# Side-chain swaps in an antibody Fv against an oxidoreductase

The target was an oxidoreductase from Gammaproteobacteria.

Target sequence: MKLGIIGLGDIAQKAYLPYITQLAGVELVFSTRSSEVMKSLAQQYRISEVCSDYRELLKSGVDAVMIHAATSAHVQLAKFFLEKGVPTFVDKPLADNADDVDVLYELAISKGVPLYVALIAAIFPFTTSM

Starting Fv, numbered sequentially along each chain: VH: EVQLVESGGGLIQPGGSLRLSCAASGFTFSEYWMSWVRQAPGKGLEWVSVIETGGSTHYADSVKGRFTISRDNSKNTLYLQMSSLRAEDTAVYYCARMDEIGIAYWGQGTMVTVSS VL: DIQMTQSPFTLSASVGDRVTITCRASQSIDYSVNWYQQKPGKAPKLLIYAADSLLSGVPSRFSGSESGTDFTLTISSLQPEDFATYYCQQDRGNTFTFGQGTKVEIK

Predicted complex (target, then binder):
């Protein structure tokens, strides 16, 4: 399974990366605009593939994405990946208003694509099936 | 609410120097790349420079070696130090917050006029 | 640097017209194109990100598309508030080149 990670800020580094990098059968693709942060974290976790742009994750052949960017970008990033048929995990909160939350869930349903507002739940489905 | 307020524009002679400032509020300034974008009167938008969260900087070729972008995260302030100014640097200078999805937040701009 | 060649530079149209504006990137940039609207005396406003995704609150008459290195902004039925200048912008990596702009004027 190939999992794209968008946003490599403090929460992602502390709350998610130590756990998801240990999952058997999961290959990570980092995406961040900071080339220095990307190289440092990829070396720390021995990630074989990195992208400087979230849009490149589509060509990398990711099976799903995890969005850890600032909340102001959650809706737009999730919309992009859901529209392209990619299962999408987003840090809570999914959005800062109910209308945007409804739009994203309606999009996920219409595309037949999973949308998770994730911390543990995103990790749990992969670990239990393994 | 996100606010970006530019200041420091004015009239300057060719070869002169000027420092622009952008006061930021309503967001965690240190978490965002910040940019300057300019627009000459009656002309299009031109990206000038960007500063990353880690302090790395990049410049358009037209300003390389003459302009320096910097930030002070303790003051929530972005700077553009301009030197060796030319007539073609005459423009409105916008402060821009660089989001993952483009530039959703712009200041109102400050005018720089380079004329003898 | 990646160059964005925008056309046309000026476009005259009537309310209700379908308007099409194009940008060509000098190299492959995938979905790394944004579209902005600017009215006189105002800062630009982001309309479309990632080539074809509408920003929240942007009317559905706006759409974007990509084919190879060609990117298109379409307004399906032009409204009075749409008379403005439109810019494409590439945001691949750490440089952020704008197209030259397209001024949409009333016929």
């Amino acid at each position: 399974m190939k999992l794209g990670i968008i946003g490599l800020g403090d929460i992602a580094q502390k709350a998610y990366l130590p756990y998801i990098t240990q999952l058997a059968g999961v290959e990570l693709v980092f995406s961040t605009r900071s080339s220095e942060v990307m190289k440092s974290l990829a070396q720390q976790y021995r990630i074989s593939e990195v992208c400087s742009d979230y849009r490149e994750l589509l060509k990398s052949g990711v099976d799903a994405v995890m969005i850890h960017a600032a909340t102001s970008a959650h809706v737009q990033l999730a919309k992009f990946f859901l529209e392209k048929g990619v299962p999408t995990f987003v840090d809570k909160p999914l959005a800062d208003n109910a209308d945007d939350v409804d739009v994203l869930y309606e999009l996920a349903i219409s595309k037949g694509v999973p949308l998770y507002v994730a911390l543990i739940a995103a990790i749990f489905p992969f670990t239990t099936s393994m | 609410e996100v606010q970006l307020v530019e200041s420091g524009g004015g009239l300057i002679q060719p070869g002169g120097s000027l420092r622009l400032s952008c006061a930021a509020s309503g967001f965690t300034f240190s978490e965002y790349w910040m940019s300057w974008v300019r627009q000459a009167p009656g002309k299009g938008l031109e990206w000038v420079s960007v500063i990353e969260t880690g302090g790395s900087t990049h410049y358009a070729d037209s300003v390389k070696g003459r302009f320096t972008i910097s930030r002070d995260n303790s003051k929530n302030t972005l700077y553009l130090q301009m030197s060796s100014l030319r007539a073609e640097d005459t423009a409105v200078y916008y402060c821009a917050r660089m989001d993952e999805i483009g530039i959703a937040y712009w200041g109102q701009g400050t005018m720089v006029t380079v004329s003898s | 640097d990646i160059q964005m060649t925008q056309s046309p530079f000026t476009l005259s149209a009537s309310v209700g017209d379908r308007v099409t504006i194009t940008c060509r990137a000098s190299q492959s940039i995938d979905y790394s194109v944004n579209w902005y609207q600017q009215k006189p005396g105002k800062a630009p406003k982001l309309l479309i990100y990632a080539a074809d995704s509408l920003l929240s609150g942007v009317p559905s008459r706006f759409s974007g598309s990509e084919s190879g290195t060609d990117f298109t902004l379409t307004i399906s039925s032009l409204q009075p508030e749409d008379f403005a200048t439109y810019y494409c912008q590439q945001d691949r990596g750490n440089t952020f080149t704008f197209g030259q702009g397209t001024k949409v004027e009333i016929k």

All structures and changes in binding described here were predicted, not measured.

## The surface around target Arg55 and Gln76

The first mutant combined light-chain Tyr31Thr, Ala50Ile and Leu54Glu. The tyrosine and alanine had rested against target Arg55 and Phe80, and the leucine backbone had hydrogen-bonded to target Lys79. It scored far below the starting sequence. No reliable pose emerged, but losing the tyrosine's bulk may have hurt.

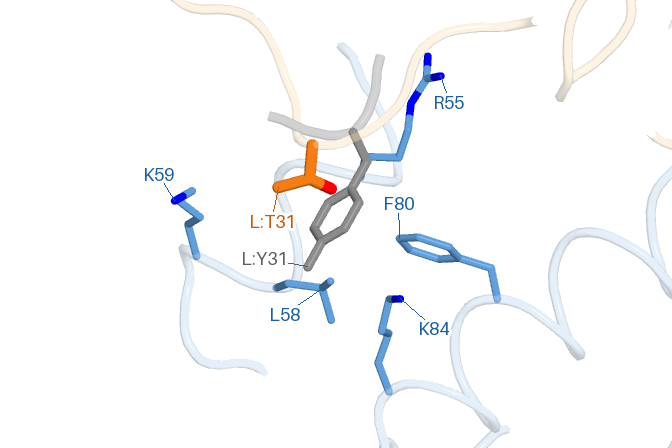
Light-chain Tyr31Thr overlaid on the parent pose, with the old side chain gray, the new one orange, and target residues including Arg55 and Phe80 blue. Dashes in these pictures mark polar contacts in a single prediction; the text counts only contacts that most of the models share.

Heavy-chain Tyr32Leu and light-chain Asp91Tyr replaced a ring that grazed target Ala70 and Ser72 and an acid salt-bridged to target Arg55. The pair ranked worse than the parent sequence. Its placement was uncertain, though tyrosine could not have kept the salt bridge.

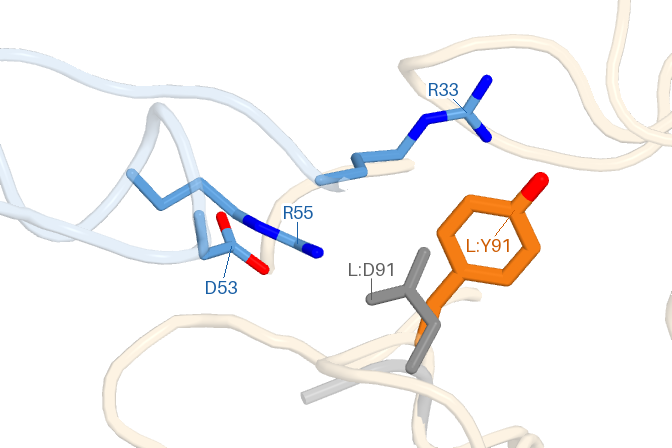
Light-chain Asp91Tyr beside target Arg33, Asp53 and Arg55.

Light-chain Tyr31Asp, Tyr49Arg and Leu55Glu put charges in place of the ring on target Phe80 and two side chains on target Gln76. This mutant fell far below the parent sequence and could not be placed reliably. Burying charges at these packing sites was probably costly.

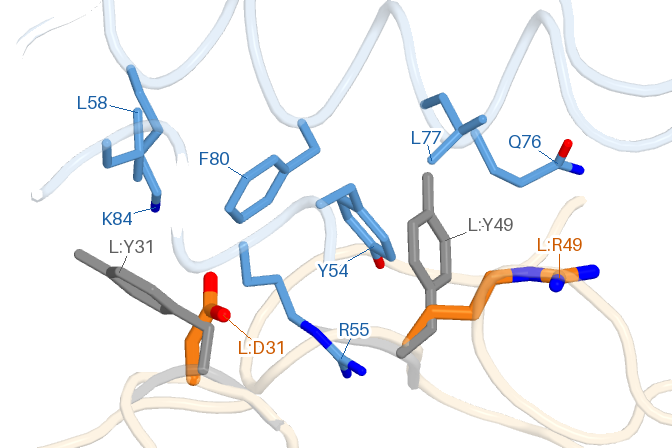
Light-chain Tyr31Asp and Tyr49Arg overlaid on the parent pose near target Arg55, Gln76 and Phe80.

Next came heavy-chain Glu100Asn and Ile101Leu with light-chain Asp30Arg. The old residues had contacted target Leu77, Gln76 and Lys59, respectively, the last through a salt bridge. The mutant ranked far worse, with no dependable structure to show why.

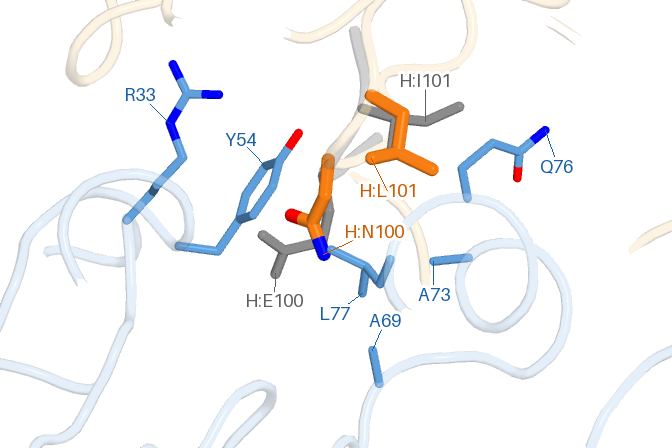
Heavy-chain Glu100Asn and Ile101Leu near target Tyr54, Gln76 and Leu77.

## Target Arg33, Phe80 and the charged rim

Heavy-chain Glu52Tyr and light-chain Ser53Leu changed residues with only marginal contacts, the glutamate to target Ser34 and the serine to target Phe80 and Glu83. The mutant scored above the parent sequence, and both swaps were kept. The tyrosine now lay against target Arg33 and the leucine against target Phe80, while heavy-chain Asp99 traded target Arg33 for Ser72 and Ala73. Either swap could have helped, since aromatic rings pair well with arginine and leucine suits a phenyl ring.

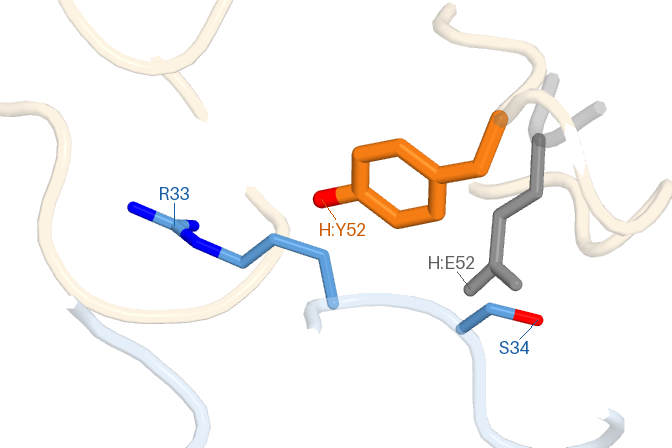
Heavy-chain Glu52Tyr beside target Arg33 and Ser34.

Heavy-chain Tyr52Asp and Gly54Asp were combined with light-chain Leu55Ala. The tyrosine had covered target Arg33, the glycine had skirted target Ser34 and Glu36, and the leucine had brushed target Gln76. The result ranked far worse, and its pose was unresolved. Lost ring packing and repulsion from target Glu36 were plausible causes.

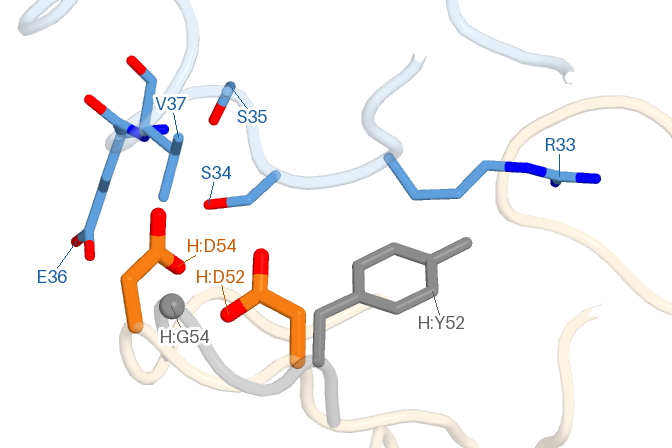
Heavy-chain Gly54Asp and Tyr52Asp overlaid on the parent pose near target Arg33, Ser34 and Glu36.

Light-chain Asp91Glu and Arg92Tyr altered the salt-bridge partners of target Arg55 and Glu56, respectively. This mutant scored far below the parent sequence. The glutamate kept its bridge but lacked the earlier backbone hydrogen bond to target Arg33, and the tyrosine hardly reached target Glu56. Either loss may have mattered.

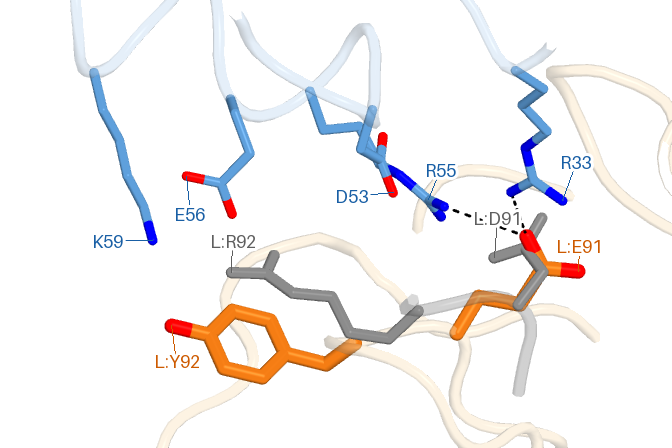
Light-chain Asp91Glu and Arg92Tyr with target Arg33, Arg55 and Glu56.

Light-chain Tyr49Glu and Phe96Asp exchanged two rings for acids. The first had packed against target Gln76 and bonded to its backbone; the second had grazed target Arg33. The ranking was far worse. The glutamate nevertheless hydrogen-bonded to target Tyr54 and Gln76, and the aspartate formed a salt bridge with target Arg33. These bonds probably did not repay the cost of stripping water from the acids.

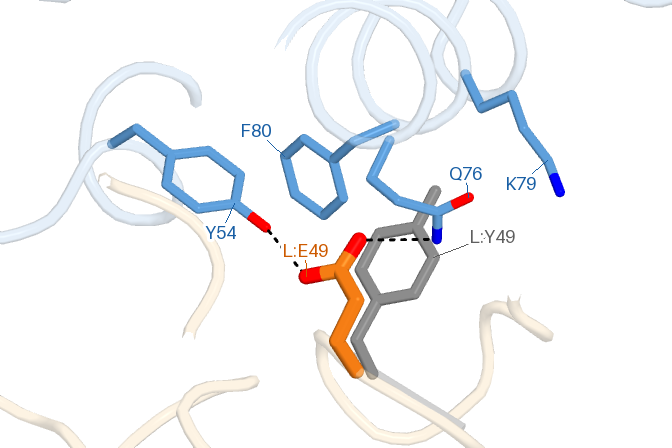
Light-chain Tyr49Glu beside target Tyr54 and Gln76.

Heavy-chain Thr53Asp and Ala104Asp, at positions without steady target contact, accompanied light-chain Asp30Ser, which removed a salt bridge to target Lys59. The mutant ranked better and became the parent sequence. Of the new residues, only heavy-chain Asp104 reached the target, lightly at Ser72, so the contacts did not explain the gain.

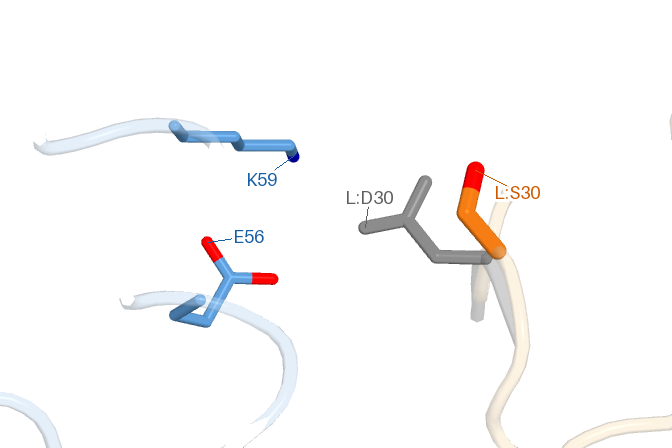
Light-chain Asp30Ser near target Glu56 and Lys59.

## The heavy-chain loops and their neighbors

Heavy-chain Ser56Gly and Ile101Lys removed a serine hydrogen-bonded to target Ser35 and Glu36 and an isoleucine nestled among target Tyr54, Ala73, Gln76 and Leu77. The mutant scored far below the parent sequence and had no trustworthy pose. Lysine was likely a poor match for that largely nonpolar site.

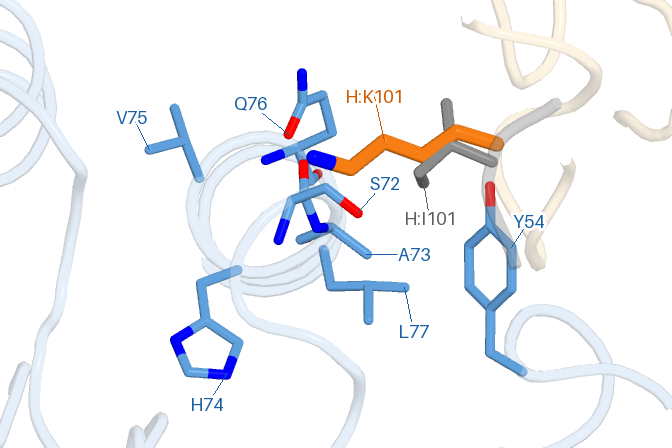
Heavy-chain Ile101Lys overlaid on the parent pose among target Tyr54, Ala73, Gln76 and Leu77.

Heavy-chain Tyr32Gln and Glu100Ala followed. By now the tyrosine lay on target Ala70 and Ser72, hydrogen-bonding to the latter, and the glutamate lay along target Tyr54 and Leu77. The pair ranked far worse. No clear binding mode was found, but both swaps may have sacrificed packing.

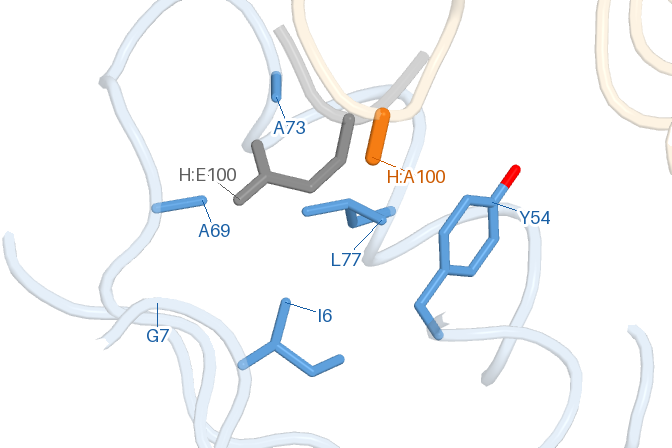
Heavy-chain Glu100Ala overlaid on the parent pose near target Tyr54 and Leu77.

Heavy-chain Tyr32Ser and Ser56His came with light-chain Leu53Gln, changing partners of target Ser72, Glu36 and Phe80, respectively. This combination landed far below the parent sequence. The histidine bonded to target Ser34, but the new serine made no steady contact and the glutamine only skimmed target Phe80. The lost contacts seemingly outweighed the new bond.

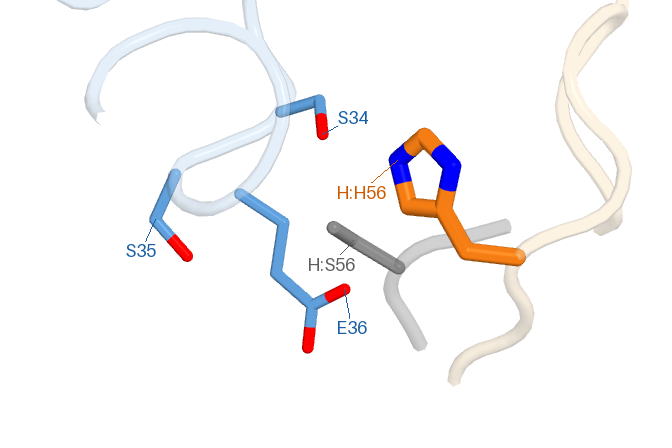
Heavy-chain Ser56His beside target Ser34, Ser35 and Glu36.

Another mutant joined heavy-chain Tyr52Arg to light-chain Leu53Pro and Gly93Lys. The tyrosine and the glycine backbone had engaged target Arg33, and the leucine had covered target Phe80. It ranked far worse, without a credible pose. The positive charges may have repelled target Arg33, and proline may have distorted its loop.

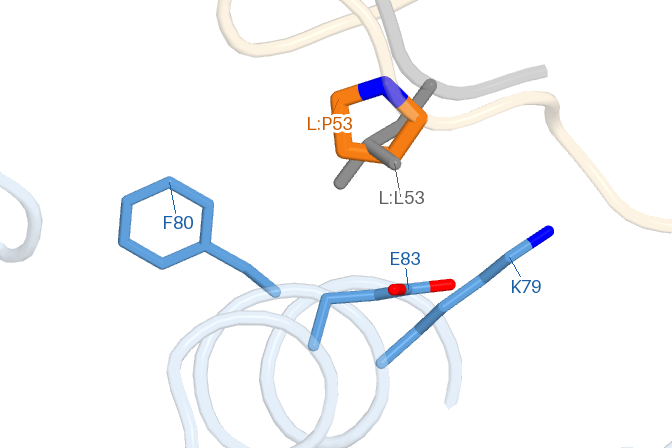
Light-chain Leu53Pro near target Lys79, Phe80 and Glu83.

## The helix bearing target Phe80 and the Arg33 loop

Light-chain Tyr49Leu and Ala50Asp changed residues resting on target Gln76 and Phe80. The mutant scored far below the parent sequence. The aspartate gained a hydrogen bond to target Tyr54 and a salt bridge to target Arg55, but the leucine lacked the tyrosine's bond to the target Gln76 backbone. Heavy-chain Glu100 also left target Tyr54 and Leu77, suggesting that the new bonds came at the expense of the surrounding fit.

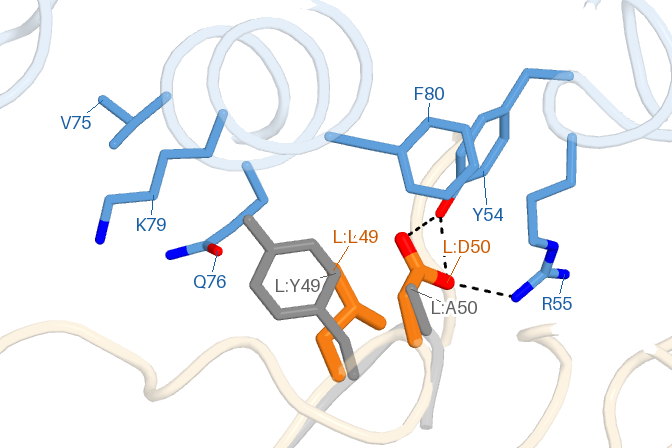
Light-chain Ala50Asp and Tyr49Leu with target Tyr54, Arg55, Gln76 and Phe80.

Heavy-chain Tyr32Phe, Ser56Leu and Asp104Glu removed hydroxyls from residues bonded to target Ser72, Ser35 and Glu36, and lengthened an acid near target Ser72. The mutant ranked worse. Phenylalanine preserved the ring packing and leucine leaned on target Glu36, but their predecessors' hydrogen bonds were gone, which may explain the drop.

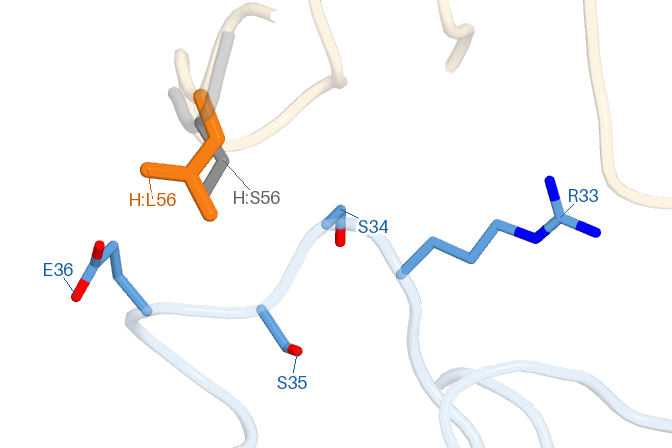
Heavy-chain Ser56Leu beside target Ser35 and Glu36.

Light-chain Tyr31Leu, Leu55Lys and Asn94Asp were made together. The tyrosine had contacted target Arg55, Phe80 and Lys84, the leucine target Gln76, and the asparagine, faintly, target Arg33. Scoring above the parent sequence, this mutant replaced it. The new leucine still met target Arg55 and Phe80, the lysine packed against target Gln76, and the aspartate formed a salt bridge with target Arg33. Heavy-chain residues 52 to 54 also engaged target Ser34. Adding a charge pair while retaining most packing probably helped, though no swap was tested alone.

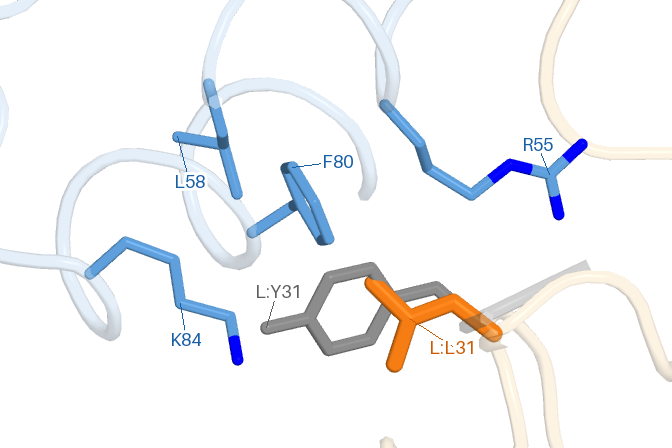
Light-chain Tyr31Leu with target Arg55, Phe80 and Lys84.

The reversions heavy-chain Tyr52Glu and light-chain Leu31Tyr were combined with light-chain Leu53Thr. The outgoing tyrosine had lain against target Arg33 and Ser34, and both leucines against target Phe80. The mutant ranked far worse. The glutamate bonded to target Ser35 instead, and the restored tyrosine met target Arg55 and Leu58 but missed Phe80, which the threonine still touched. Poorer coverage of target Arg33 and Phe80 was a likely cause.

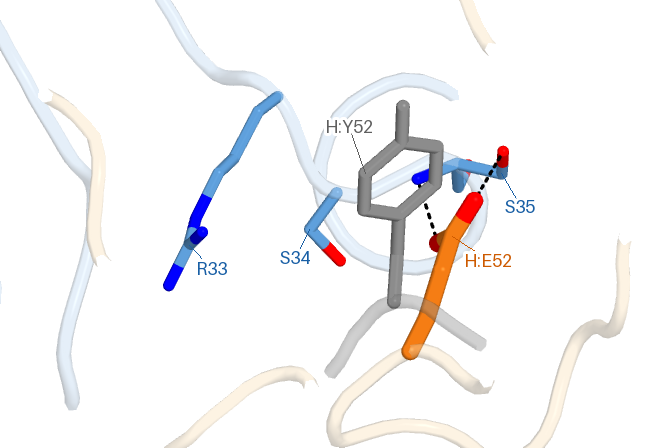
Heavy-chain Tyr52Glu near target Arg33, Ser34 and Ser35.

## The whole interface

The best design carried heavy-chain Glu52Tyr, Thr53Asp and Ala104Asp with light-chain Asp30Ser, Tyr31Leu, Ser53Leu, Leu55Lys and Asn94Asp. It ranked far better than the start in predicted binding, and its interface was modelled with confidence.

Final sequence: VH: EVQLVESGGGLIQPGGSLRLSCAASGFTFSEYWMSWVRQAPGKGLEWVSVIYDGGSTHYADSVKGRFTISRDNSKNTLYLQMSSLRAEDTAVYYCARMDEIGIDYWGQGTMVTVSS VL: DIQMTQSPFTLSASVGDRVTITCRASQSISLSVNWYQQKPGKAPKLLIYAADLLKSGVPSRFSGSESGTDFTLTISSLQPEDFATYYCQQDRGDTFTFGQGTKVEIK

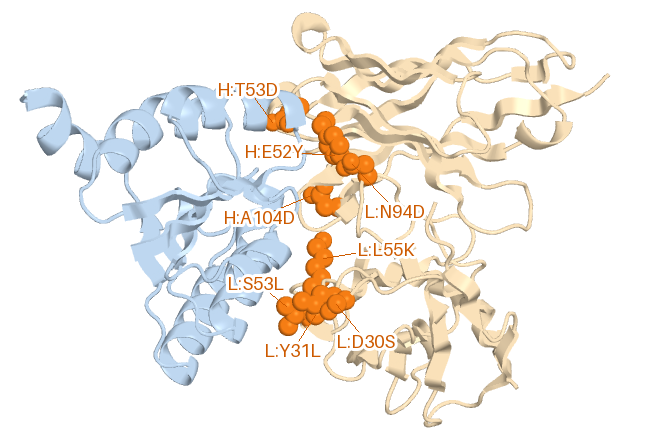
The final complex, with the target pale blue, the binder pale orange and side chains that differ from the start as orange spheres.

Because swaps came in groups, preferences at single positions remained inferences. Around target Arg33, the predictions favored tyrosine at heavy-chain 52, with glycine, aspartate and phenylalanine at light-chain 93, 94 and 96. Target Arg55 and Glu56 were best matched by the opposite charges of light-chain Asp91 and Arg92.

Along the helix, they favored nonpolar light-chain Leu31, Ala50 and Leu53 on target Phe80, light-chain Tyr49 on target Gln76, and the packing of heavy-chain Glu100 and Ile101 on target Leu77. Hydroxyls at heavy-chain Tyr32 and Ser56 suited target Ser72 and Glu36.

The predictions disfavored mutants that put positive charge beside target Arg33, broke the charge pairs with target Arg55 or Glu56, or replaced interface rings or heavy-chain Ile101 with charged residues. New hydrogen bonds and salt bridges were favored mainly when the existing packing largely survived.